Biochemist: The target is a DUF4111 domain-containing protein from Clostridium sp. JN-9, possibly just one domain of it.

Target: MVTIDNATYIILNLCRVLAYVQDGLVLSKKEGGEWGLKNIHRKYQGLIKEALVCYTSDQNMIPNASLAVEYCKYMKNNIGL

Starting nanobody, numbered sequentially: QVQLQESGGGLVEAGGSLRLSCLGSGLSFSLASMGWFRQAPGKEREFVASITASGSVTNYADSVKGRFTISRDNAKNTVYLQMSSLKPEDTAVYYCAGSARKRPTVWGQGTQVTVSS

Computed backbone of the complex, before any changes:
Amino acid sequence: MVTIDNATYIILNLCRVLAYVQDGLVLSKKEGGEWGLKNIHRKYQGLIKEALVCYTSDQNMIPNASLAVEYCKYMKNNIGL
Amino acid sequence: QVQLQESGGGLVEAGGSLRLSCLGSGLSFSLASMGWFRQAPGKEREFVASITASGSVTNYADSVKGRFTISRDNAKNTVYLQMSSLKPEDTAVYYCAGSARKRPTVWGQGTQVTVSS
């Protein structure tokens, strides 16, 4: 599910979707990550920060795969998927 | 062509320390995110630690937080894994991996770490 090729995309887009569902915000990927650092459970902040830094510096992310799977489940539950 | 070579593995008593090194060759080392993975017998390869290209962000598996430190020296094309408070369950082959944009992920051949009780 989460790979090096898609990790940054998945992590930041889930922040964007949750911000929209919860607060009606229409955010860029960068803005979504920044919102996530302020609003998402602290155990995922390292993952979100890494995704944000990799996205803004145009580099690949090597994700902690087990944490990324847990994050995806957590975010989908909060979004209502 | 990028190549990764791990070194520093060996046999160590529980509670001990080891420092793994991963020497990269190629034009893109300083542009690559780097990581350490490990594979114990009968288990799937698992994430240990990662570091961004500049070194600005690191992440760790829960099982190694507080005991292992990833770092890099881009001038030497080297990434390190400092392992402390080693446990028998840390016994595995440790692999270095590098990922740069528009290139396949590169894996080292692995270095064995064995932690005796």
């Amino acid at each position: 599910m989460v790979t090096i090729d898609n990790a940054t995309y998945i992590i930041l887009n889930l922040c964007r979707v949750l911000a929209y569902v919860q607060d009606g915000l229409v955010l860029s990927k960068k803005e979504g990550g920044e919102w996530g650092l302020k609003n998402i459970h602290r155990k995922y902040q390292g993952l979100i920060k890494e995704a944000l830094v990799c996205y803004t510096s145009d580099q690949n992310m090597i994700p902690n795969a087990s944490l990324a799977v847990e994050y995806c489940k957590y975010m989908k539950n909060n979004i209502g998927l | 062509q990028v190549q990764l070579q791990e070194s520093g593995g060996g046999l160590v008593e529980a509670g001990g320390s080891l420092r793994l090194s991963c020497l990269g060759s190629g034009l893109s080392f300083s542009l690559a995110s780097m990581g350490w993975f490990r594979q114990a017998p009968g288990k799937e390869r698992e994430f240990v630690a990662s570091i961004t290209a500049s070194g600005s962000v690191t992440n760790y598996a829960d099982s190694v937080k507080g005991r292992f430190t990833i770092s890099r020296d881009n001038a030497k094309n080297t990434v390190y894994l400092q392992m402390s408070s080693l446990k028998p369950e840390d016994t595995a082959v440790y692999y270095c991996a590098g990922s740069a944009r528009k290139r396949p992920t590169v894996w080292g051949q692995g270095t064995q770490v064995t932690v005796s009780s």

Structural biologist: Every structure and effect here comes from comparing computed predictions, not from measurement.

Biochemist: Is binding impaired by Thr52Gln in the binder's CDR2?

Structural biologist: Yes, it's predicted to suffer. Thr52 only grazes the target's Glu50, Val53, Cys54 and Gln59, and with glutamine the binder cannot be placed reliably. A longer polar side chain may not fit there.

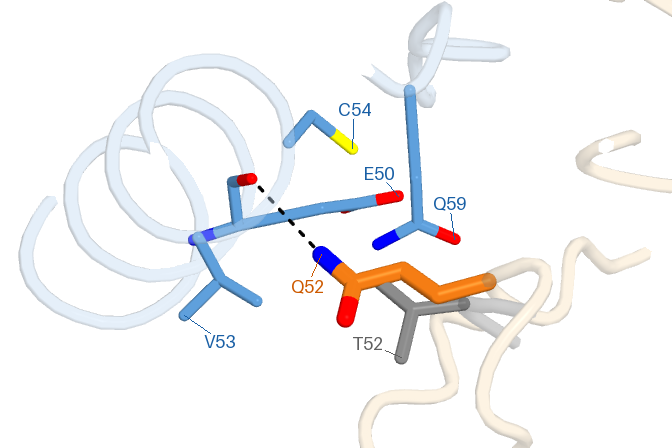
Thr52Gln beside the target's Glu50, Val53, Cys54 and Gln59, with the old side chain gray, the new one orange and target residues blue. Each close-up shows one of several predicted models, with close polar atoms joined by dashes; the description keeps to bonds found in a majority of the models.

Biochemist: Give a verdict on Ser33Lys in CDR1: tighter, looser, or same binding?

Structural biologist: Looser, by prediction. Ser33 hydrogen-bonds to the target's Gln59 and Asn60 backbone and rests against its Ile62. The mutant has no dependable pose, suggesting that long, charged lysine is too much for this spot.

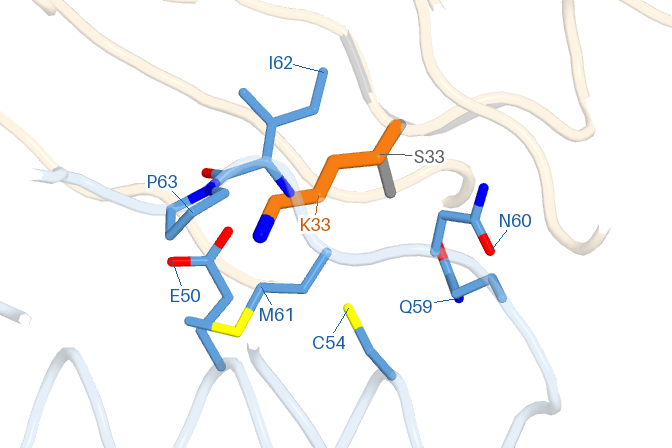
Ser33Lys, laid onto the earlier pose, with the target's Gln59, Asn60 and Ile62.

Biochemist: True or false: Thr52Tyr would boost the binder's affinity.

Structural biologist: False; predicted affinity goes down. Threonine's light contacts give way to an uncertain placement. Like glutamine, tyrosine probably needs more room than the target's helix leaves.

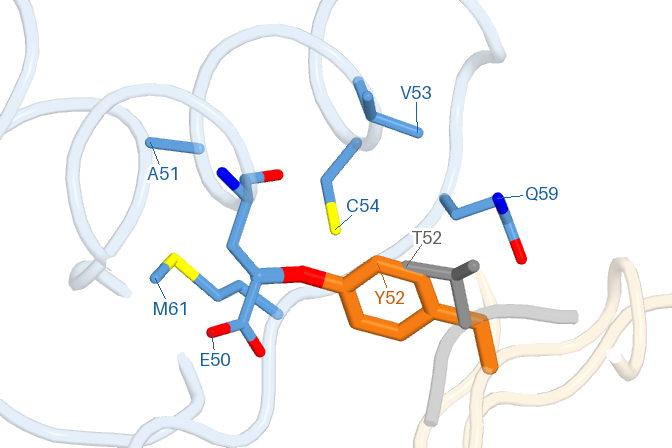
Thr52Tyr near the target's Glu50, Val53, Cys54 and Gln59.

Biochemist: Does Ser99Phe, in CDR3, impair binding?

Structural biologist: Yes, in the model. Ser99 lies against the target's Ile4 and Ile62 and hydrogen-bonds to its Asn60. Those isoleucines might seem to invite a ring, but no convincing complex emerges, perhaps for lack of space.

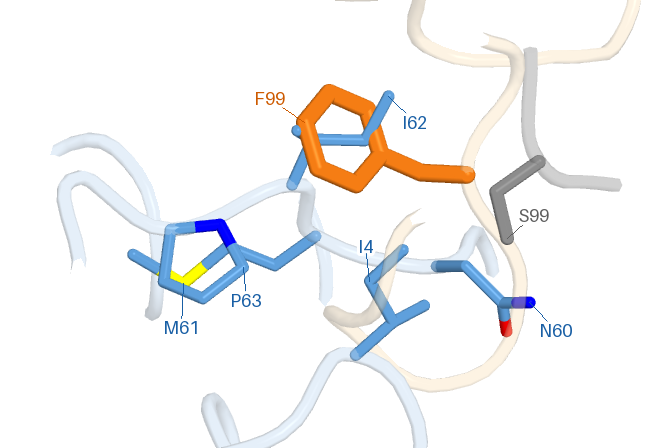
Ser99Phe, laid onto the earlier pose, with the target's Ile4, Asn60 and Ile62.

Biochemist: Your verdict on Ser99Ala?

Structural biologist: About the same predicted binding, so the incumbent, our best design so far, stays. Alanine still meets the target's Ile62 but gives up Ile4 and the Asn60 hydrogen bond, while the binder's Arg101 stops packing against target Gln59. The hydroxyl appears dispensable.

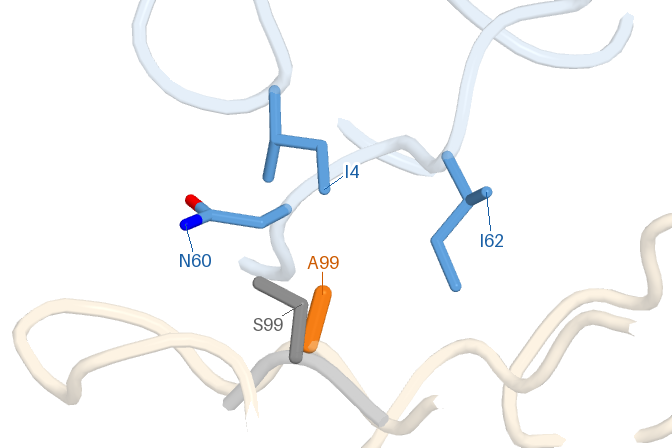
Ser99Ala with the target's Ile4, Asn60 and Ile62.

Biochemist: True or false: Ser99Ile would raise affinity.

Structural biologist: False; computed affinity falls, and no trustworthy pose replaces serine's contacts. With alanine tolerated, I infer that size is the difficulty rather than lost polarity.

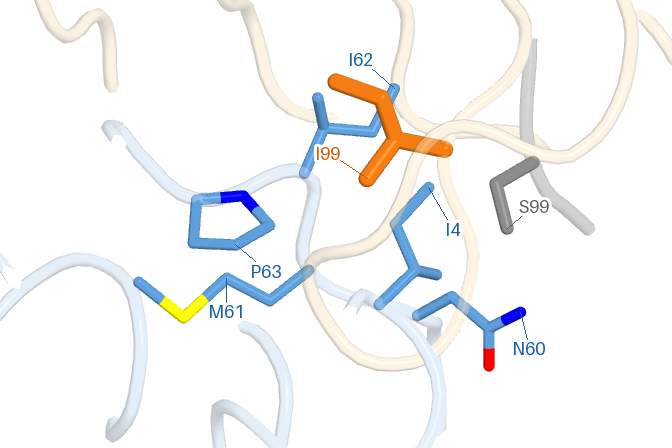
Ser99Ile, laid onto the earlier pose, with the target's Ile4, Asn60 and Ile62.

Biochemist: Is binding impaired by Ala53Leu in CDR2?

Structural biologist: Yes, that's the prediction. Ala53 hydrogen-bonds through its backbone to the target's Gln59. Leucine could in principle do likewise, but the mutant's docking is uncertain, so its bulk may disturb the loop's approach.

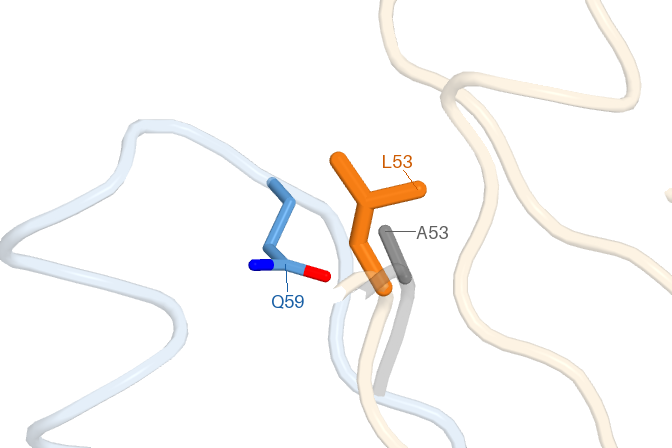
Ala53Leu beside the target's Gln59.

Biochemist: Asn59Ser, in the binder's CDR2: tighter, looser, or the same?

Structural biologist: Tighter, as modelled, and it becomes the incumbent. Asn59 sits against the target's Gly46, hydrogen-bonding to that backbone and to Glu50. Serine merely brushes the target's Glu50 and Asn64, and binder Val57 loses target Lys49. These losses don't explain the gain.

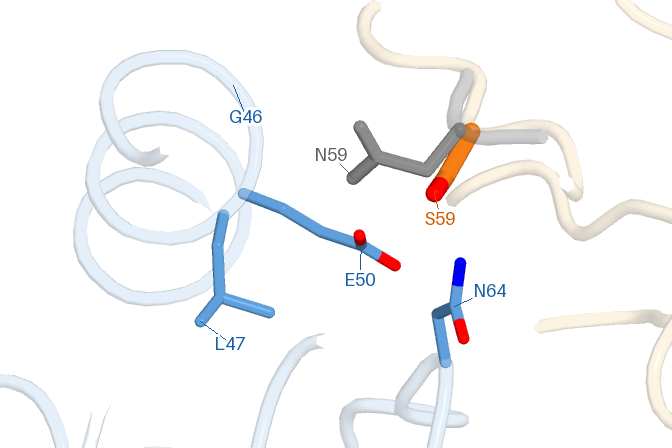
Asn59Ser with the target's Gly46, Leu47, Glu50 and Asn64.

Biochemist: True or false: Thr52Val would boost affinity.

Structural biologist: True, predicted affinity rises greatly, and the substitution is kept. Threonine only skims the target's Glu50, Val53 and Cys54, whereas valine settles against Cys54. Swapping a hydroxyl for a methyl preserves the shape, and probably suits this partly nonpolar helix face without the bulk of glutamine or tyrosine.

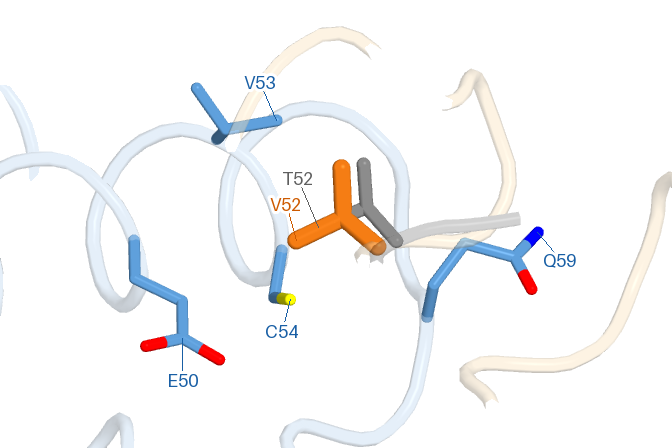
Thr52Val with the target's Glu50, Val53, Cys54 and Gln59.

Biochemist: Does Ala100Arg in CDR3 impair binding?

Structural biologist: Yes, it's computed to weaken, so alanine stays. Either residue hydrogen-bonds through its backbone to the target's Asn60. Arginine adds no contact, and the cause of the drop is unclear.

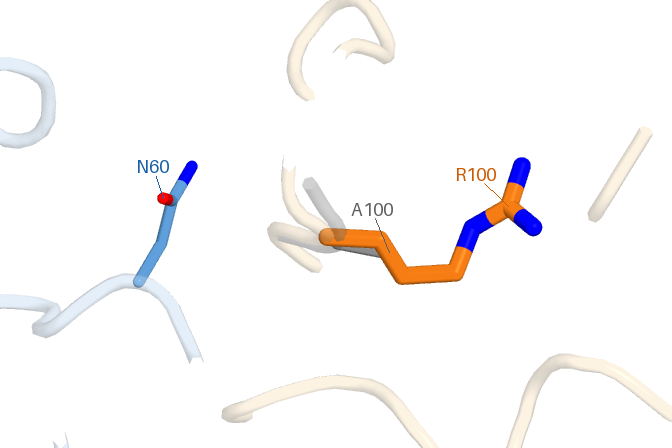
Ala100Arg beside the target's Asn60.

Biochemist: Give a verdict on Gly35Pro in CDR1.

Structural biologist: Much looser, by prediction. Gly35 just reaches the target's Ile62, and the mutant finds no reliable placement. Proline restricts the backbone and removes its amide hydrogen, which could distort the strand.

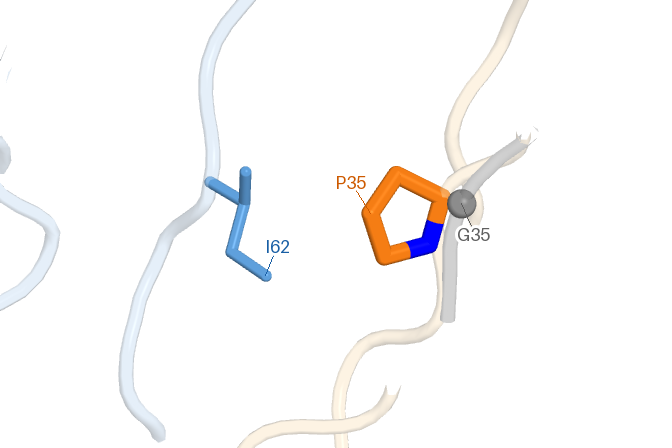
Gly35Pro beside the target's Ile62.

Biochemist: True or false: Leu31Gln + Ser33Tyr + Ser50Tyr + Ser99Tyr, spanning all three CDRs, would boost affinity.

Structural biologist: False; predicted affinity drops sharply, with no credible pose. In the incumbent, Leu31 hardly meets the target's Gln59, but all three serines touch its Ile62. Ser33 and Ser99 hydrogen-bond to target Asn60, and Ser50 to target Glu50 and the Ile62 backbone. The tyrosines plausibly crowd that loop, though no single substitution can be blamed.

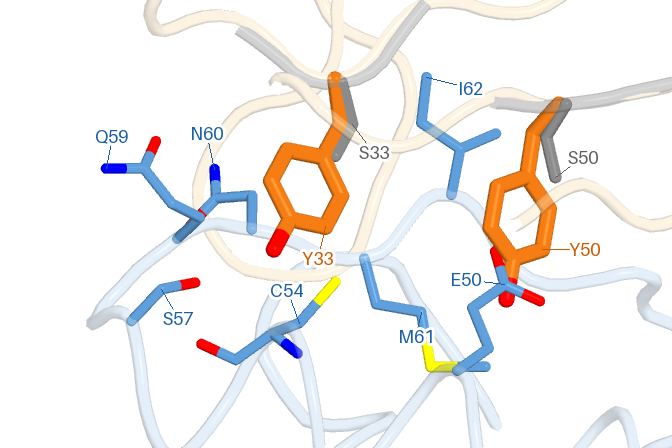
Ser33Tyr + Ser50Tyr, laid onto the earlier pose, with the target's Glu50, Asn60 and Ile62.

Biochemist: Is binding impaired by Leu31Arg in CDR1?

Structural biologist: Not at all; it's predicted to improve, and this mutant takes over. Both side chains only graze the target's Gln59, so contacts offer no explanation. Arginine may simply suit an exposed edge better than leucine.

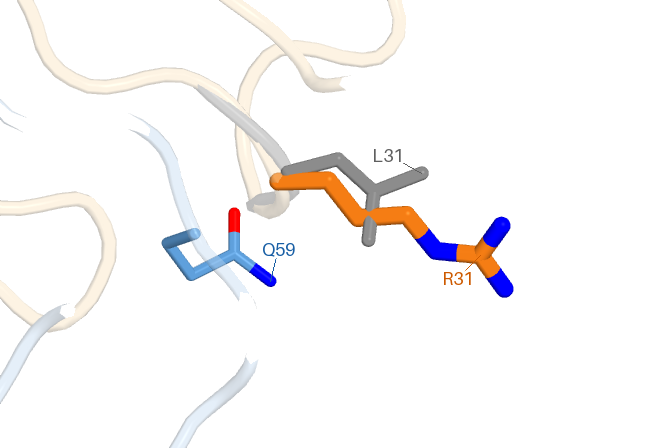
Leu31Arg beside the target's Gln59.

Biochemist: And the verdict on Ala100Arg with Arg31 present?

Structural biologist: About the same predicted binding, so it isn't adopted. The backbone bond to the target's Asn60 again persists. The earlier penalty may depend on the surrounding sequence.

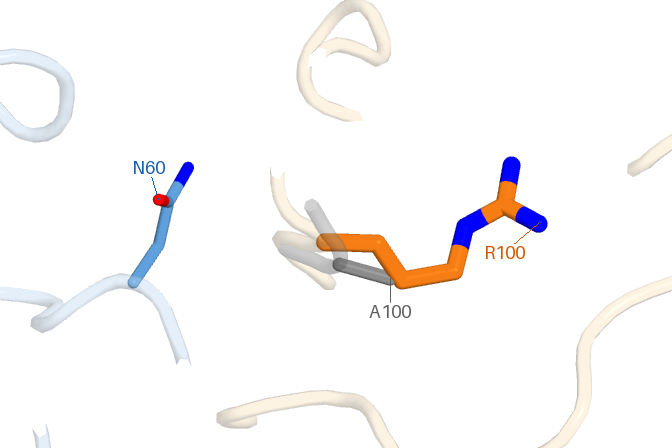
Ala100Arg with the target's Asn60.

Biochemist: True or false: Ser33Thr + Ser59Asn + Ser99Ala + Ala100Arg would boost affinity.

Structural biologist: True, modelled affinity goes up, and all four carry forward. Thr33 keeps the bond to the target's Asn60 backbone and touches Met61 as well as Ile62. The restored Asn59 regains the target's Gly46 and Glu50. Ala99 retains only target Ile62, and Arg100 keeps its backbone bond to target Asn60.

Elsewhere, the binder's Phe47 gains target Ile62, and Val52 shifts from target Cys54 to Glu50 and Val53. Binder Ser50 and Tyr60 lose their hydrogen bonds to target Ile62 and Asn64, respectively. This comparison alone can't apportion the credit.

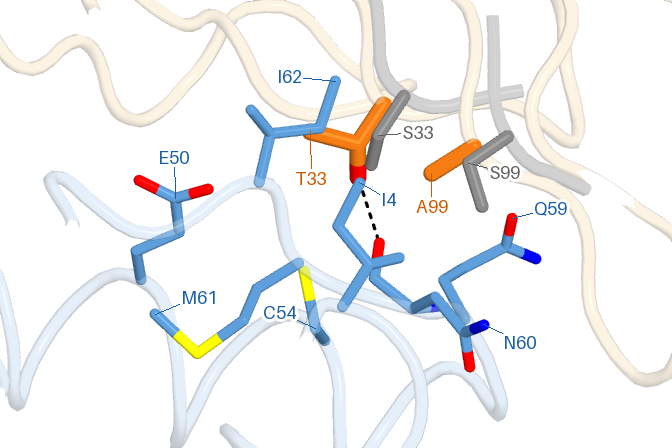
Ser33Thr + Ser99Ala with the target's Ile4, Asn60, Met61 and Ile62.

Biochemist: Does Thr105Gln in CDR3 impair binding?

Structural biologist: Yes, it's expected to weaken, so threonine stays. Both residues lie against the target's Ile4. The binder's Thr33 and Ala53 gain hydrogen bonds to target Gln59, while Arg101 loses its packing there. The contacts don't settle it, though compact threonine may suit Ile4 better.

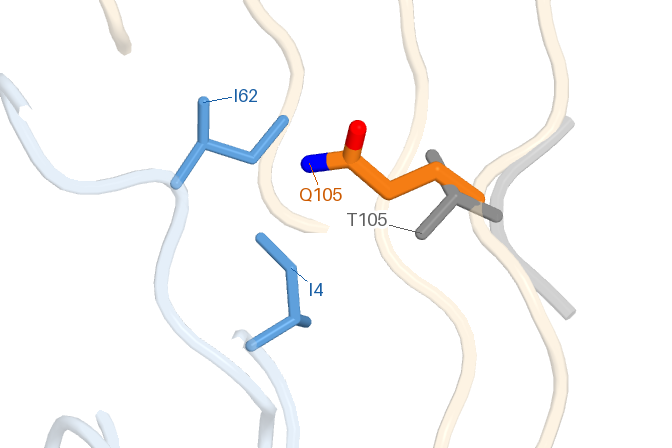
Thr105Gln with the target's Ile4 and Ile62.

Biochemist: Thr33Ser: tighter, looser, or the same?

Structural biologist: Looser, in the prediction. Serine keeps the target's Asn60 backbone and Ile62 but loses Met61. Binder Ser50 recovers its bond to the target's Ile62 backbone, Val52 trades target Glu50 for Cys54, and Arg100 loses its bond to target Asn60. This isolates Thr33 as helpful in the incumbent, probably because its methyl fills a small gap by target Met61.

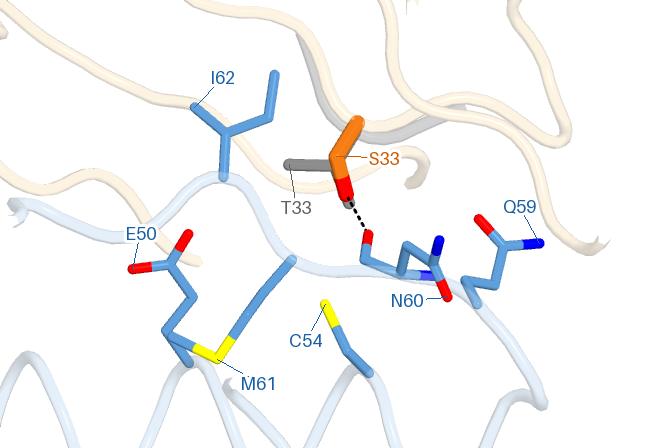
Thr33Ser with the target's Asn60, Met61 and Ile62.

Biochemist: Which design comes out best overall?

Structural biologist: The one carrying Leu31Arg + Ser33Thr + Thr52Val + Ser99Ala + Ala100Arg, with position 59 back to asparagine. It is predicted to bind far better than the start, with a confidently modelled interface.

Final sequence: QVQLQESGGGLVEAGGSLRLSCLGSGLSFSRATMGWFRQAPGKEREFVASIVASGSVTNYADSVKGRFTISRDNAKNTVYLQMSSLKPEDTAVYYCAGARRKRPTVWGQGTQVTVSS

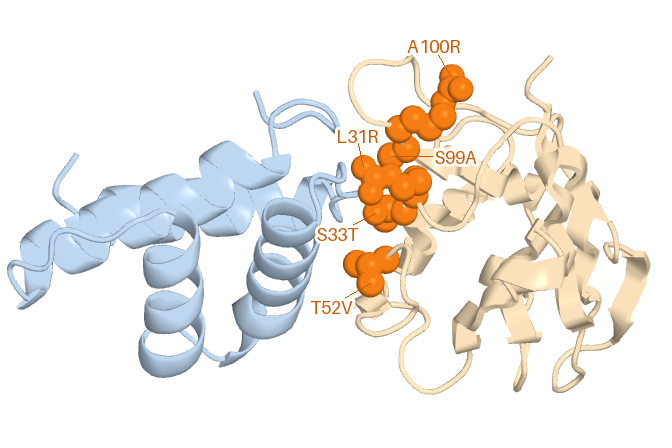
The whole final complex, with the target pale blue, the binder pale orange and side chains that differ from the start as orange spheres.

Biochemist: So what does this target want from a binder?

Structural biologist: The predictions favor a close fit around the target's loop from Asp58 to Asn64. Its Ile62 is surrounded by the binder's framework Phe37 and Phe47 and by small residues: threonine at 33, serine at 50, and alanine or serine at 99. Binder Thr33 and the backbone at 100 hydrogen-bond to target Asn60, Arg101 forms a salt bridge with target Asp58, and Thr105 covers target Ile4.

Against the target's helix, they favor compact, nonpolar valine at binder position 52, the largest single gain. Binder Val57 adds packing, and Ser50 and Asn59 hydrogen-bond to target Glu50, although serine also serves at 59. Arginine is preferred to leucine at 31.

They disfavor long or bulky side chains at binder positions 33, 52, 53 and 99, proline at 35 and glutamine at 105. Near the centre of this interface, a well-placed methyl group fares better than a large side chain.